# Mutating a minibinder against a hemerythrin-like protein

The target is a hemerythrin-like domain-containing protein from Nautilia.

Target sequence: MGILKNILAKLRKIYTYEDKLIIELKDDHQTLFSLFNKIEKHLQKQNFEKIPEILKKFHYEYRLHIIYEDNYFYTYMKSKYKYNEKILNFINQKQEEMKSISKAISGFINRFDNVKKIESEQFKNELEKLGKALKARVEFEEKELYTLYS

Starting binder sequence: SSEFEEIYEELMEAIERLAAEGGDEGSPEFVDELVAITLSNFQKRFGFDPEKFQEFLDFLEKKA

Folding the sequences together gives this model.
Amino acid sequence: MGILKNILAKLRKIYTYEDKLIIELKDDHQTLFSLFNKIEKHLQKQNFEKIPEILKKFHYEYRLHIIYEDNYFYTYMKSKYKYNEKILNFINQKQEEMKSISKAISGFINRFDNVKKIESEQFKNELEKLGKALKARVEFEEKELYTLYS
Amino acid sequence: SSEFEEIYEELMEAIERLAAEGGDEGSPEFVDELVAITLSNFQKRFGFDPEKFQEFLDFLEKKA
């Protein structure tokens, strides 16, 4: 009974502008980068045994971030711009690009699920590529995409 | 409407499924996943229609 009220309360915000939304999304980005940096530091120090737990936490925070962004940012933006074909197409394209990145993140984390695999050169190389892609995407979101939210 | 009832039934099924998988019904993650499922099921039928969405919210409020 309380669960339906909680769901309803959140659904009521779907088409509502919220000043805090962008702040919260940016805070999520900082959390994700902090976790990613910890993984990189442990890898550099060869503390491989520390990495699986941090990867799991990164994946959890990443999934929460994407659900939150899809529910509230993208849904609001698509509604706001549904009669502006150019902007709507841009928003849809960027959301689909993020879904591809999310698949890559999940695949990466699923492949490197134990210390033996994390010790590999493959892990180091894939982590580096993932970090570059995430940084570029987050910079784009904060400098260009999120500025459309009003 | 029968479409609103279908979405409600899908939501109730999703609640049972996520809880059976060990989900914590008090967690924001659990609630946000259910919001995502419900929103997806609504948008498949009605698209991005705020007026219809308000009608759906009124329907859900009567269920609560």
């Amino acid at each position: 009974m309380g669960i339906l009220k909680n769901i309803l309360a959140k659904l009521r915000k779907i088409y509502t502008y919220e000043d805090k939304l962008i702040i919260e999304l940016k805070d999520d980005h900082q959390t994700l980068f902090s976790l990613f940096n910890k993984i990189e530091k442990h890898l550099q120090k060869q503390n491989f045994e520390k990495i699986p737990e941090i990867l799991k936490k990164f994946h959890y925070e990443y999934r929460l971030h994407i659900i939150y962004e899809d529910n509230y940012f993208y849904t609001y933006m698509k509604s706001k711009y549904k009669y502006n074909e150019k902007i709507l197409n841009f928003i849809n394209q960027k959301q689909e690009e993020m879904k591809s990145i999310s698949k890559a993140i999940s695949g990466f984390i699923n492949r490197f699920d134990n210390v033996k695999k994390i010790e590999s050169e493959q892990f180091k190389n894939e982590l580096e590529k993932l970090g570059k892609a995430l940084k570029a995407r987050v910079e784009f979101e904060e400098k260009e995409l999120y500025t459309l939210y009003s | 409407s029968s479409e609103f009832e279908e979405i409600y039934e899908e939501l109730m099924e999703a609640i049972e499924r996520l809880a059976a998988e060990g989900g914590d019904e008090g967690s924001p993650e659990f609630v946000d996943e259910l919001v995502a499922i419900t929103l997806s099921n609504f948008q498949k039928r009605f698209g991005f229609d705020p007026e219809k969405f308000q009608e759906f919210l009124d329907f859900l409020e009567k269920k609560a």

All structures and effects on binding described here are computed predictions, not measurements.

## Glu29Arg and Leu60Met

The Glu29Arg/Leu60Met mutant performs on a par with the parent sequence in silico and is not kept. In the binder's second helix, Glu29 lies against target Tyr60 and Leu64 and forms a salt bridge with Arg63. Arginine keeps the nonpolar contacts, but both this bridge and the one from binder Glu33 disappear, suggesting that they are dispensable here. In the third helix, Met60 only grazes target Leu8, which the leucine rested against.

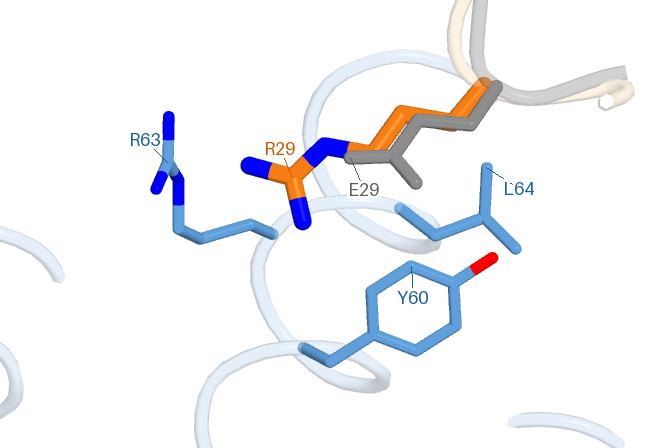
Glu29Arg beside target Tyr60, Arg63 and Leu64, with the old side chain in gray, the new one in orange and target residues in blue. Only one of the repeated predictions is pictured each time, with dashes for its possible hydrogen bonds; a bond that most other predictions lack is treated as absent in the text.

## Lys63Val

Lys63Val makes no appreciable difference in silico, and the parent sequence stands. Near the end of the third helix, lysine and valine alike merely brush target Leu4, probably too lightly for their chemistry to matter.

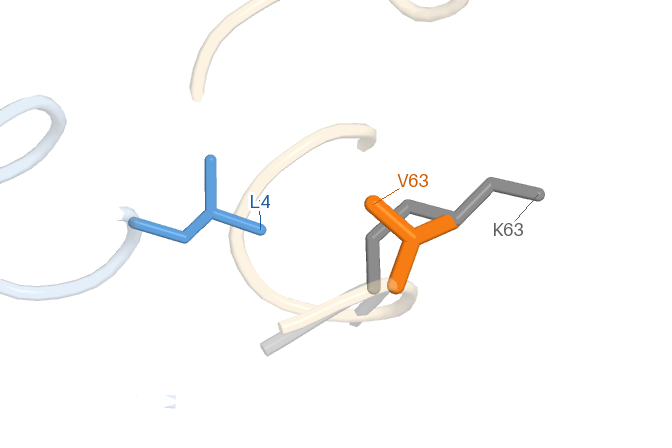
Lys63Val with target Leu4.

## Gln54Lys

With Gln54Lys, the mutant again matches the parent sequence in silico and is set aside. Neither side chain at this third-helix position makes a lasting contact with the target, so the added charge has no evident partner.

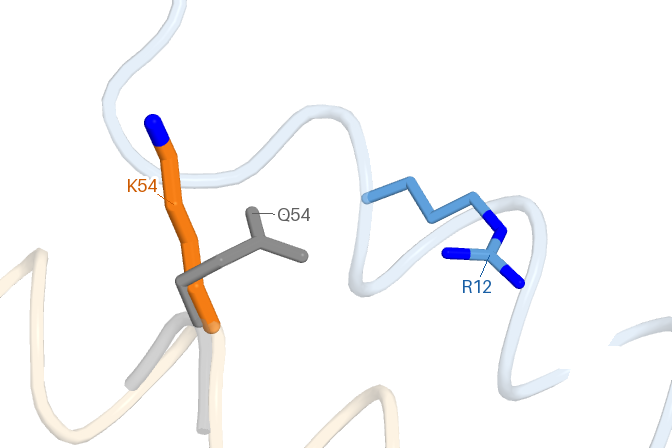
Gln54Lys with target Arg12.

## Glu29Leu

Glu29Leu outperforms the parent sequence in silico and is carried forward. Leucine gives up the salt bridge and nestles against target Tyr60, Arg63 and Leu64, while neighboring binder Pro28 gains contact with Leu64. The patch seems to reward a compact nonpolar group more than a charge of either sign. Even an arginine can contribute to such a surface through the hydrocarbon portion of its side chain.

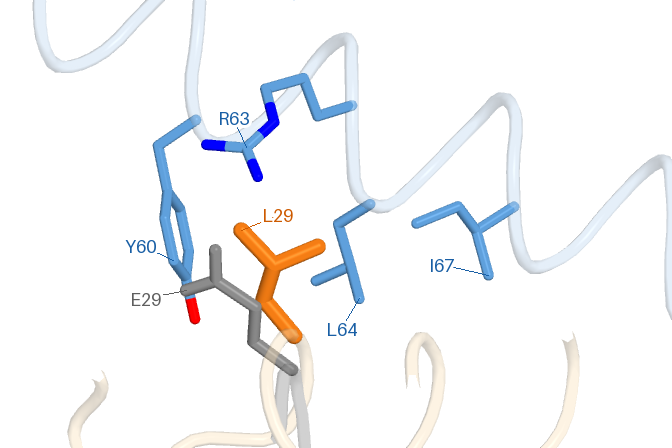
Glu29Leu among target Tyr60, Arg63, Leu64 and Ile67.

## Leu39Thr and Leu57Trp

Together, Leu39Thr and Leu57Trp leave performance in silico essentially unchanged, and neither is retained. In the third helix, Trp57 preserves leucine's contacts with target Leu8, Leu11 and Arg12 and adds a hydrogen bond to the Leu8 backbone. However, binder Glu61 loses its hold on Leu8 and Arg12, and the smaller Thr39 in the second helix keeps target Ile14 but loses Thr75. Gains and losses may cancel.

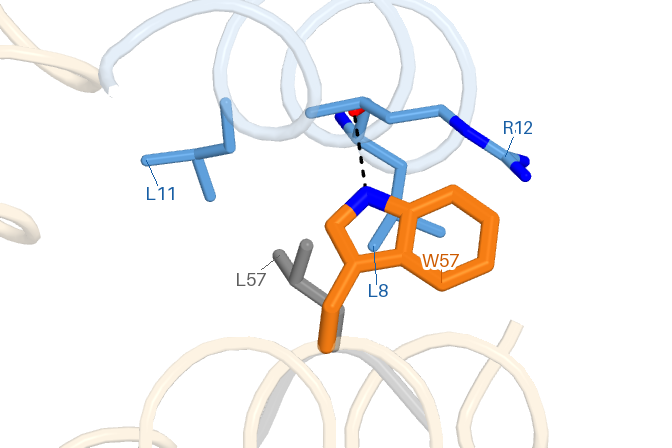
Leu57Trp against target Leu8, Leu11 and Arg12.

## Leu34Trp and Ala36Val

The Leu34Trp/Ala36Val mutant underperforms by a wide margin in silico and is discarded. Both mutations enlarge second-helix side chains, and the binder shifts on the target. Leu34 touches target Ile3 and Ile7, whereas tryptophan holds only Ile7. Ala36 skims target Ile67 and Asn71, whereas valine meets Tyr60, a former partner of binder Leu29. There is probably too little room for the extra bulk at one or both positions.

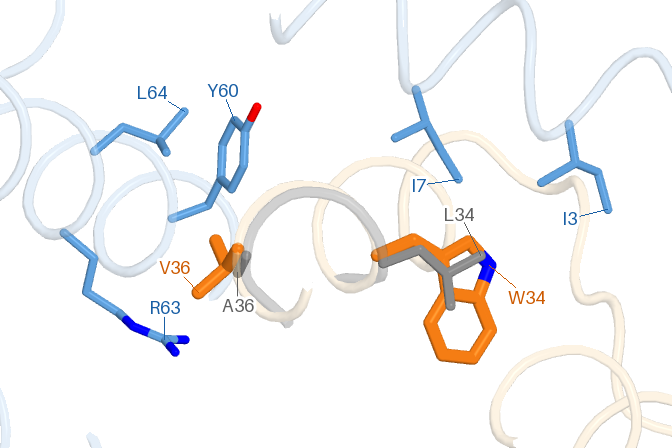
Leu34Trp and Ala36Val with target Ile3, Ile7, Tyr60, Arg63 and Leu64, the old binder superimposed on the new pose.

## Phe48Val and Pro50Ile

Combining Phe48Val with Pro50Ile gives a mutant that outperforms in silico and becomes the parent sequence. In the loop before the third helix, Phe48 contacts target Tyr15 and Lys78. Valine keeps Tyr15, exchanges Lys78 for Ser79 and gains a hydrogen bond from its backbone to Lys82. Just inside the helix, Ile50 touches Tyr15 as proline did. Losing the bulky ring or the rigid proline may let the loop settle better, but their effects cannot be separated.

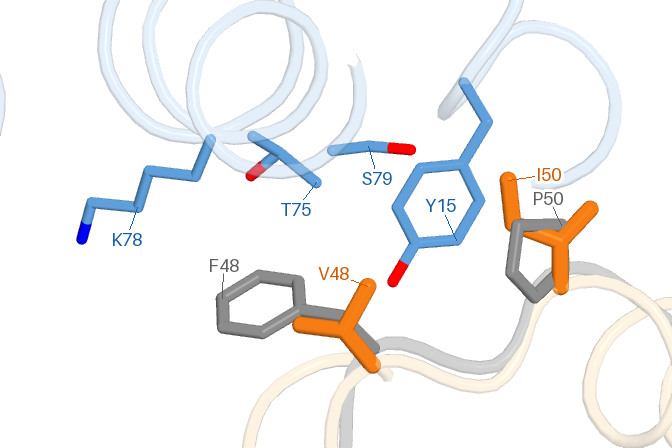
Phe48Val and Pro50Ile near target Tyr15, Thr75, Lys78 and Ser79.

## Asp32Tyr and Val48Tyr

Asp32Tyr with Val48Tyr is level with the parent sequence in silico and goes no further. In the second helix, Tyr32 sacrifices aspartate's salt bridge to target Lys10 but spreads across Leu64, Tyr68 and Tyr72. Tyr48 keeps the loop's contacts and adds target Lys78, while binder Val31 loses Ile7 and Lys10. The broader aromatic coverage may only compensate for what is surrendered.

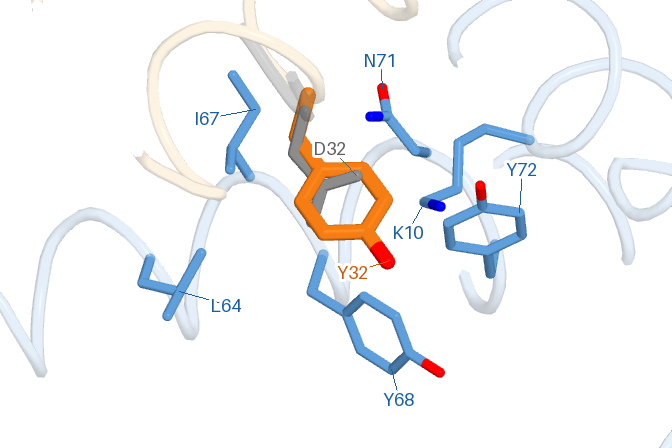
Asp32Tyr among target Lys10, Leu64, Ile67, Tyr68, Asn71 and Tyr72.

## Leu29Phe and Asp58Glu

In silico, Leu29Phe paired with Asp58Glu underperforms, so the parent sequence stays. Phe29 extends leucine's footprint to target Ile67, but binder Pro28 loses Leu64 and binder Glu33 loses Arg63 and Ile67, as though the ring crowds its neighbors. In the third helix, Glu58 fails to maintain aspartate's salt bridge with target Arg12. Either mutation could be responsible.

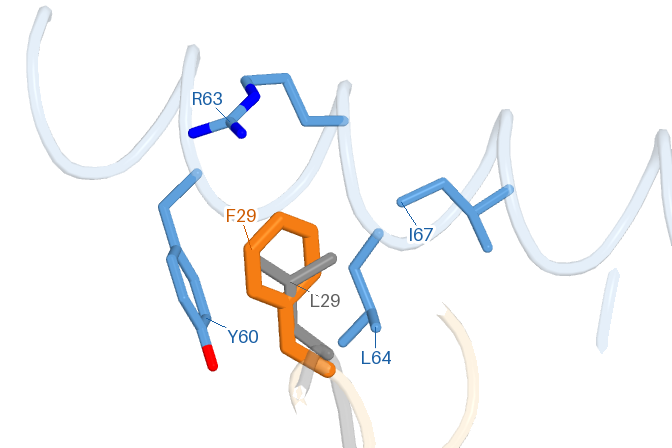
Leu29Phe beside target Tyr60, Arg63, Leu64 and Ile67.

## Glu25Gln and Leu29Phe

The Glu25Gln/Leu29Phe mutant also underperforms in silico and is dropped. Loop residue 25 hardly reaches target Ile3 in either form. Phe29 again meets target Ile67, and this time binder Ala36 loses that contact. A repeated decline with a different companion mutation casts suspicion on the ring, although phenylalanine is not tested alone.

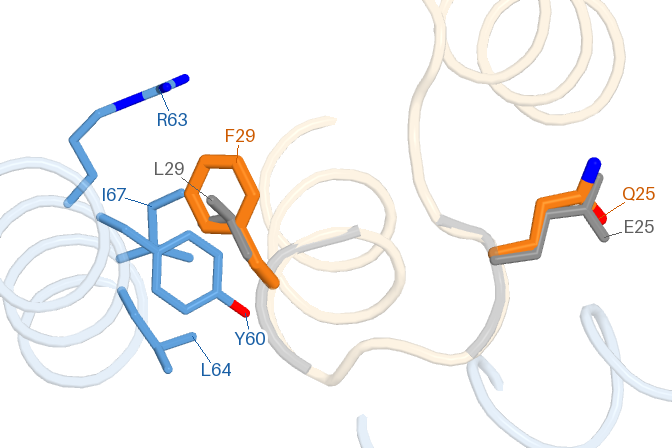
Glu25Gln and Leu29Phe, with target Tyr60, Arg63, Leu64 and Ile67.

## Leu11Tyr and Pro28Ala

Leu11Tyr and Pro28Ala together tie with the parent sequence in silico and are not adopted. In the first helix, Tyr11 retains leucine's contact with target Ile7 and reaches Leu4, hydrogen bonding to its backbone. Ala28 touches target Leu64 as proline did. Elsewhere, binder Asp32 lies less closely against target Lys10 and binder Thr38 loses target Leu11, perhaps offsetting the new bond.

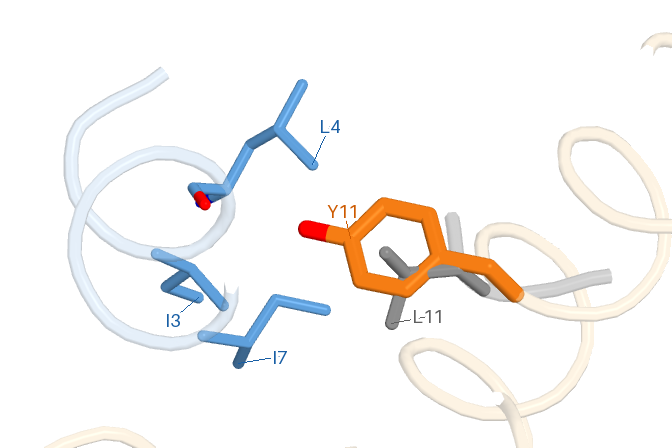
Leu11Tyr near target Ile3, Leu4 and Ile7.

## Val31Ile and Asp58Asn

No clear change in silico follows from Val31Ile with Asp58Asn, and the parent sequence remains. In the second helix, the slightly larger Ile31 adds target Ile3 to valine's contacts with Asn6, Ile7 and Lys10. Neutral Asn58 forfeits the salt bridge to target Arg12. Either both effects are small or they balance.

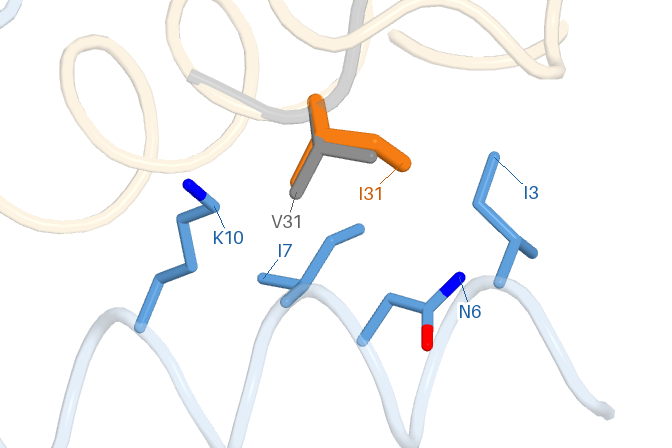
Val31Ile among target Ile3, Asn6, Ile7 and Lys10.

## Ile50His and Phe53Tyr

The Ile50His/Phe53Tyr mutant performs much like the parent sequence in silico and is passed over. Both third-helix positions keep their contacts, residue 50 with target Tyr15 and residue 53 with Leu11, Ile14 and Tyr15. His50 adds a hydrogen bond to target Ser79, and Tyr53 one to the Leu11 backbone. These bonds may simply repay the cost of taking polar groups out of water.

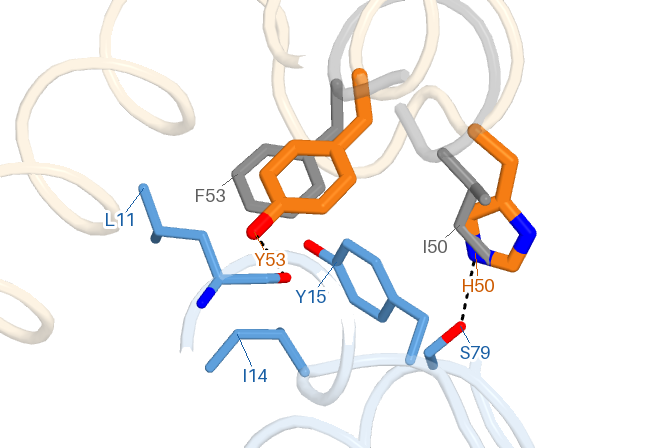
Ile50His and Phe53Tyr with target Leu11, Ile14, Tyr15 and Ser79.

## Glu25Pro and Asp32Glu

Glu25Pro combined with Asp32Glu outperforms in silico, and both mutations enter the parent sequence. Longer than aspartate by a methylene group, Glu32 keeps the salt bridge to target Lys10, lies against Ile67, Tyr68 and Tyr72, and adds side-chain hydrogen bonds to Asn71 and Tyr72. It thus combines charge with reach, which neither aspartate nor tyrosine offers here. That is a plausible source of the gain, but Pro25, still only skimming target Ile3, could also help by stiffening its loop.

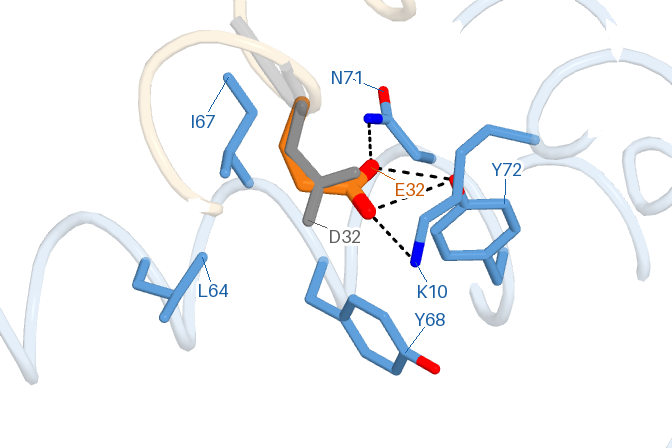
Asp32Glu among target Lys10, Leu64, Ile67, Tyr68, Asn71 and Tyr72.

## Leu11Val and Leu57Met

The mutant carrying Leu11Val and Leu57Met underperforms in silico and is not kept. The shorter Val11 scarcely reaches target Ile7. Met57 preserves the contacts with target Leu8, Leu11 and Arg12, and its backbone gains a hydrogen bond to Arg12. Thinner coverage of Ile7 is the more visible defect, though methionine's flexibility may also carry a cost.

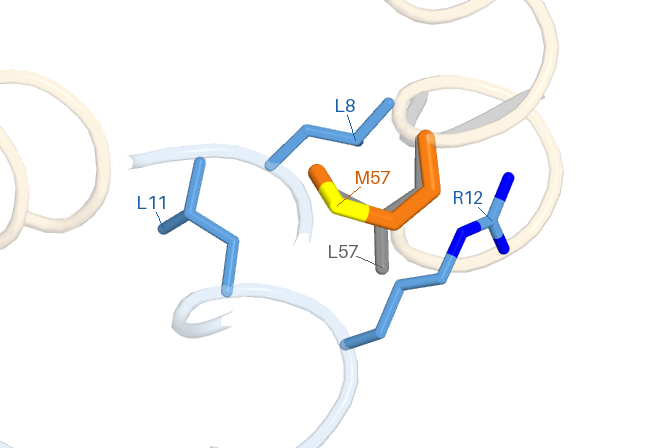
Leu57Met against target Leu8, Leu11 and Arg12.

## Leu11Lys and Leu29Met

Leu11Lys with Leu29Met likewise underperforms in silico, leaving the parent sequence in place. Lys11 abandons target Ile7 for Leu4, bringing a charge to a nonpolar surface. Met29 touches the same target residues as leucine, so its contacts reveal no fault. The result fits a need to cover Ile7, as leucine and tyrosine do, without proving it.

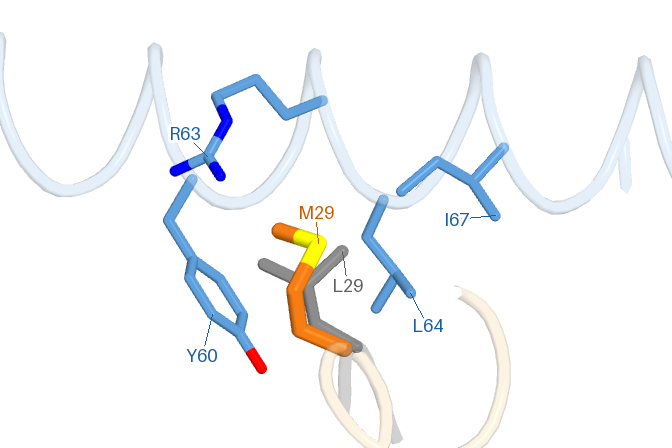
Leu29Met beside target Tyr60, Arg63, Leu64 and Ile67.

## Leu29Ile

On its own, Leu29Ile matches the parent sequence in silico, and leucine is retained. Isoleucine keeps target Tyr60, Arg63 and Leu64 and also reaches Ile67. The site appears to accept either branched aliphatic shape, with no evident reward for the additional contact.

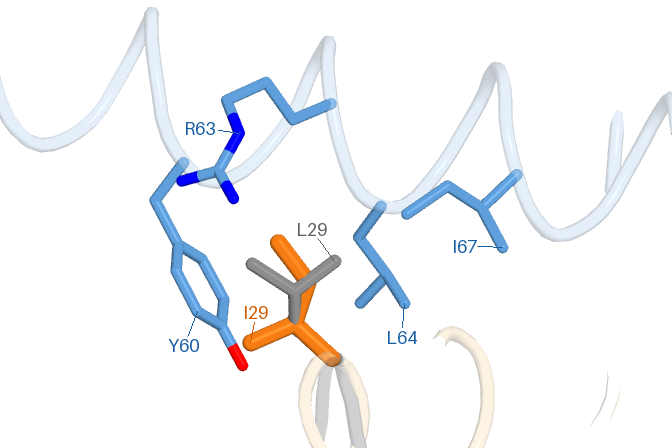
Leu29Ile beside target Tyr60, Arg63, Leu64 and Ile67.

## Glu32Ile and Leu57Asp

The Glu32Ile/Leu57Asp mutant underperforms severely in silico and is discarded. Ile32 lies against target Leu64, Ile67, Tyr68 and Tyr72 but loses the Lys10 salt bridge and the hydrogen bonds to Asn71 and Tyr72. Asp57 gains a salt bridge with target Arg12 while letting go of Leu8 and Leu11. One mutation dismantles a polar network and the other uncovers a hydrophobic patch, so both probably contribute.

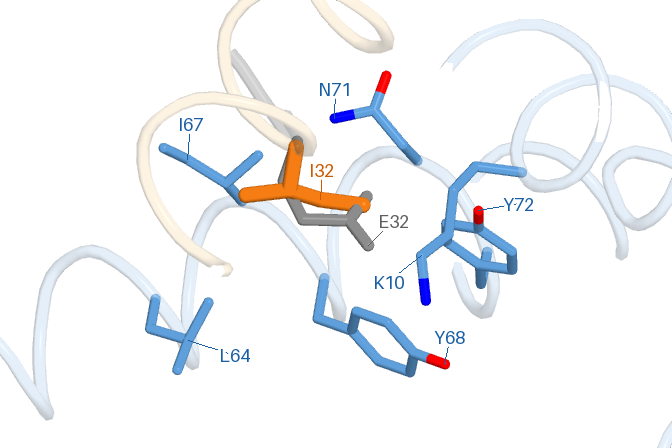
Glu32Ile among target Lys10, Leu64, Ile67, Tyr68, Asn71 and Tyr72.

## Leu29Glu and Val48Phe

Leu29Glu and Val48Phe, both returns to starting residues, together underperform in silico and are not adopted. Glu29 holds only target Tyr60, and binder Glu32 and Glu33 both lose target Ile67. Phe48 trades target Tyr15 for Lys78 but keeps the backbone bond to Lys82, which therefore does not require valine. The decline agrees with leucine's earlier advantage at position 29, although Phe48 may share in it.

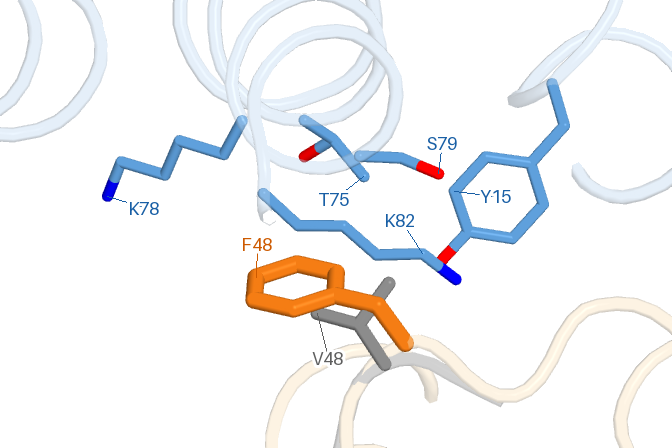
Val48Phe near target Tyr15, Thr75, Lys78, Ser79 and Lys82.

## The resulting binder

The best design carries Glu25Pro, Glu29Leu, Asp32Glu, Phe48Val and Pro50Ile. It far outperforms the starting binder in silico, and its interface is predicted with confidence.

Final binder sequence: SSEFEEIYEELMEAIERLAAEGGDPGSPLFVEELVAITLSNFQKRFGVDIEKFQEFLDFLEKKA

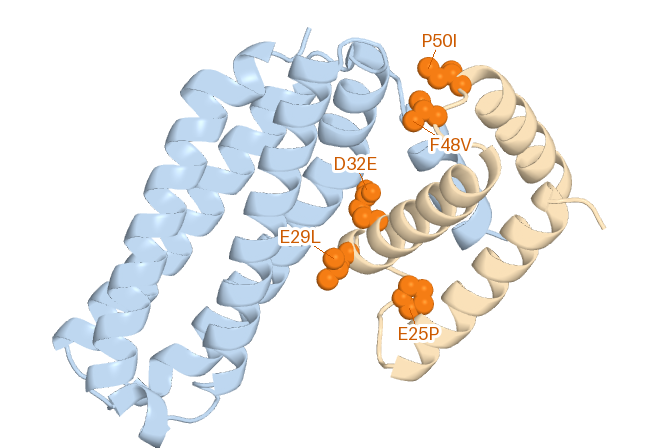
The whole final complex, with the target in pale blue, the binder in pale orange and side chains that differ from the start as orange spheres.

## What the target asks of a binder

The predictions favor nonpolar coverage of the target's N-terminal region. Binder Leu11, Phe30, Leu34 and Val35 cover Ile3 and Ile7, while Phe53, Leu57 and Leu60 cover the stretch from Leu8 to Tyr15. Larger aromatic residues appear tolerated at binder positions 11 and 57, without a net gain.

Against target Tyr60, Arg63 and Leu64, the predictions favor leucine or isoleucine at binder position 29, the only site where a lone mutation brings improvement. Evidence from paired mutations supports glutamate at position 32, linking target Lys10, Asn71 and Tyr72, and valine and isoleucine at positions 48 and 50, beside target Tyr15. Proline at position 25 accompanies the glutamate, with its own contribution unresolved.

The changes to avoid, also inferred from pairs, are added bulk at positions 34 and 36, phenylalanine at 29, a short or charged residue at 11, and a purely nonpolar residue at 32 combined with an acid at 57. Extra contacts or hydrogen bonds do not reliably improve predicted binding, which seems to depend more on side chains that suit their patch without displacing their neighbors.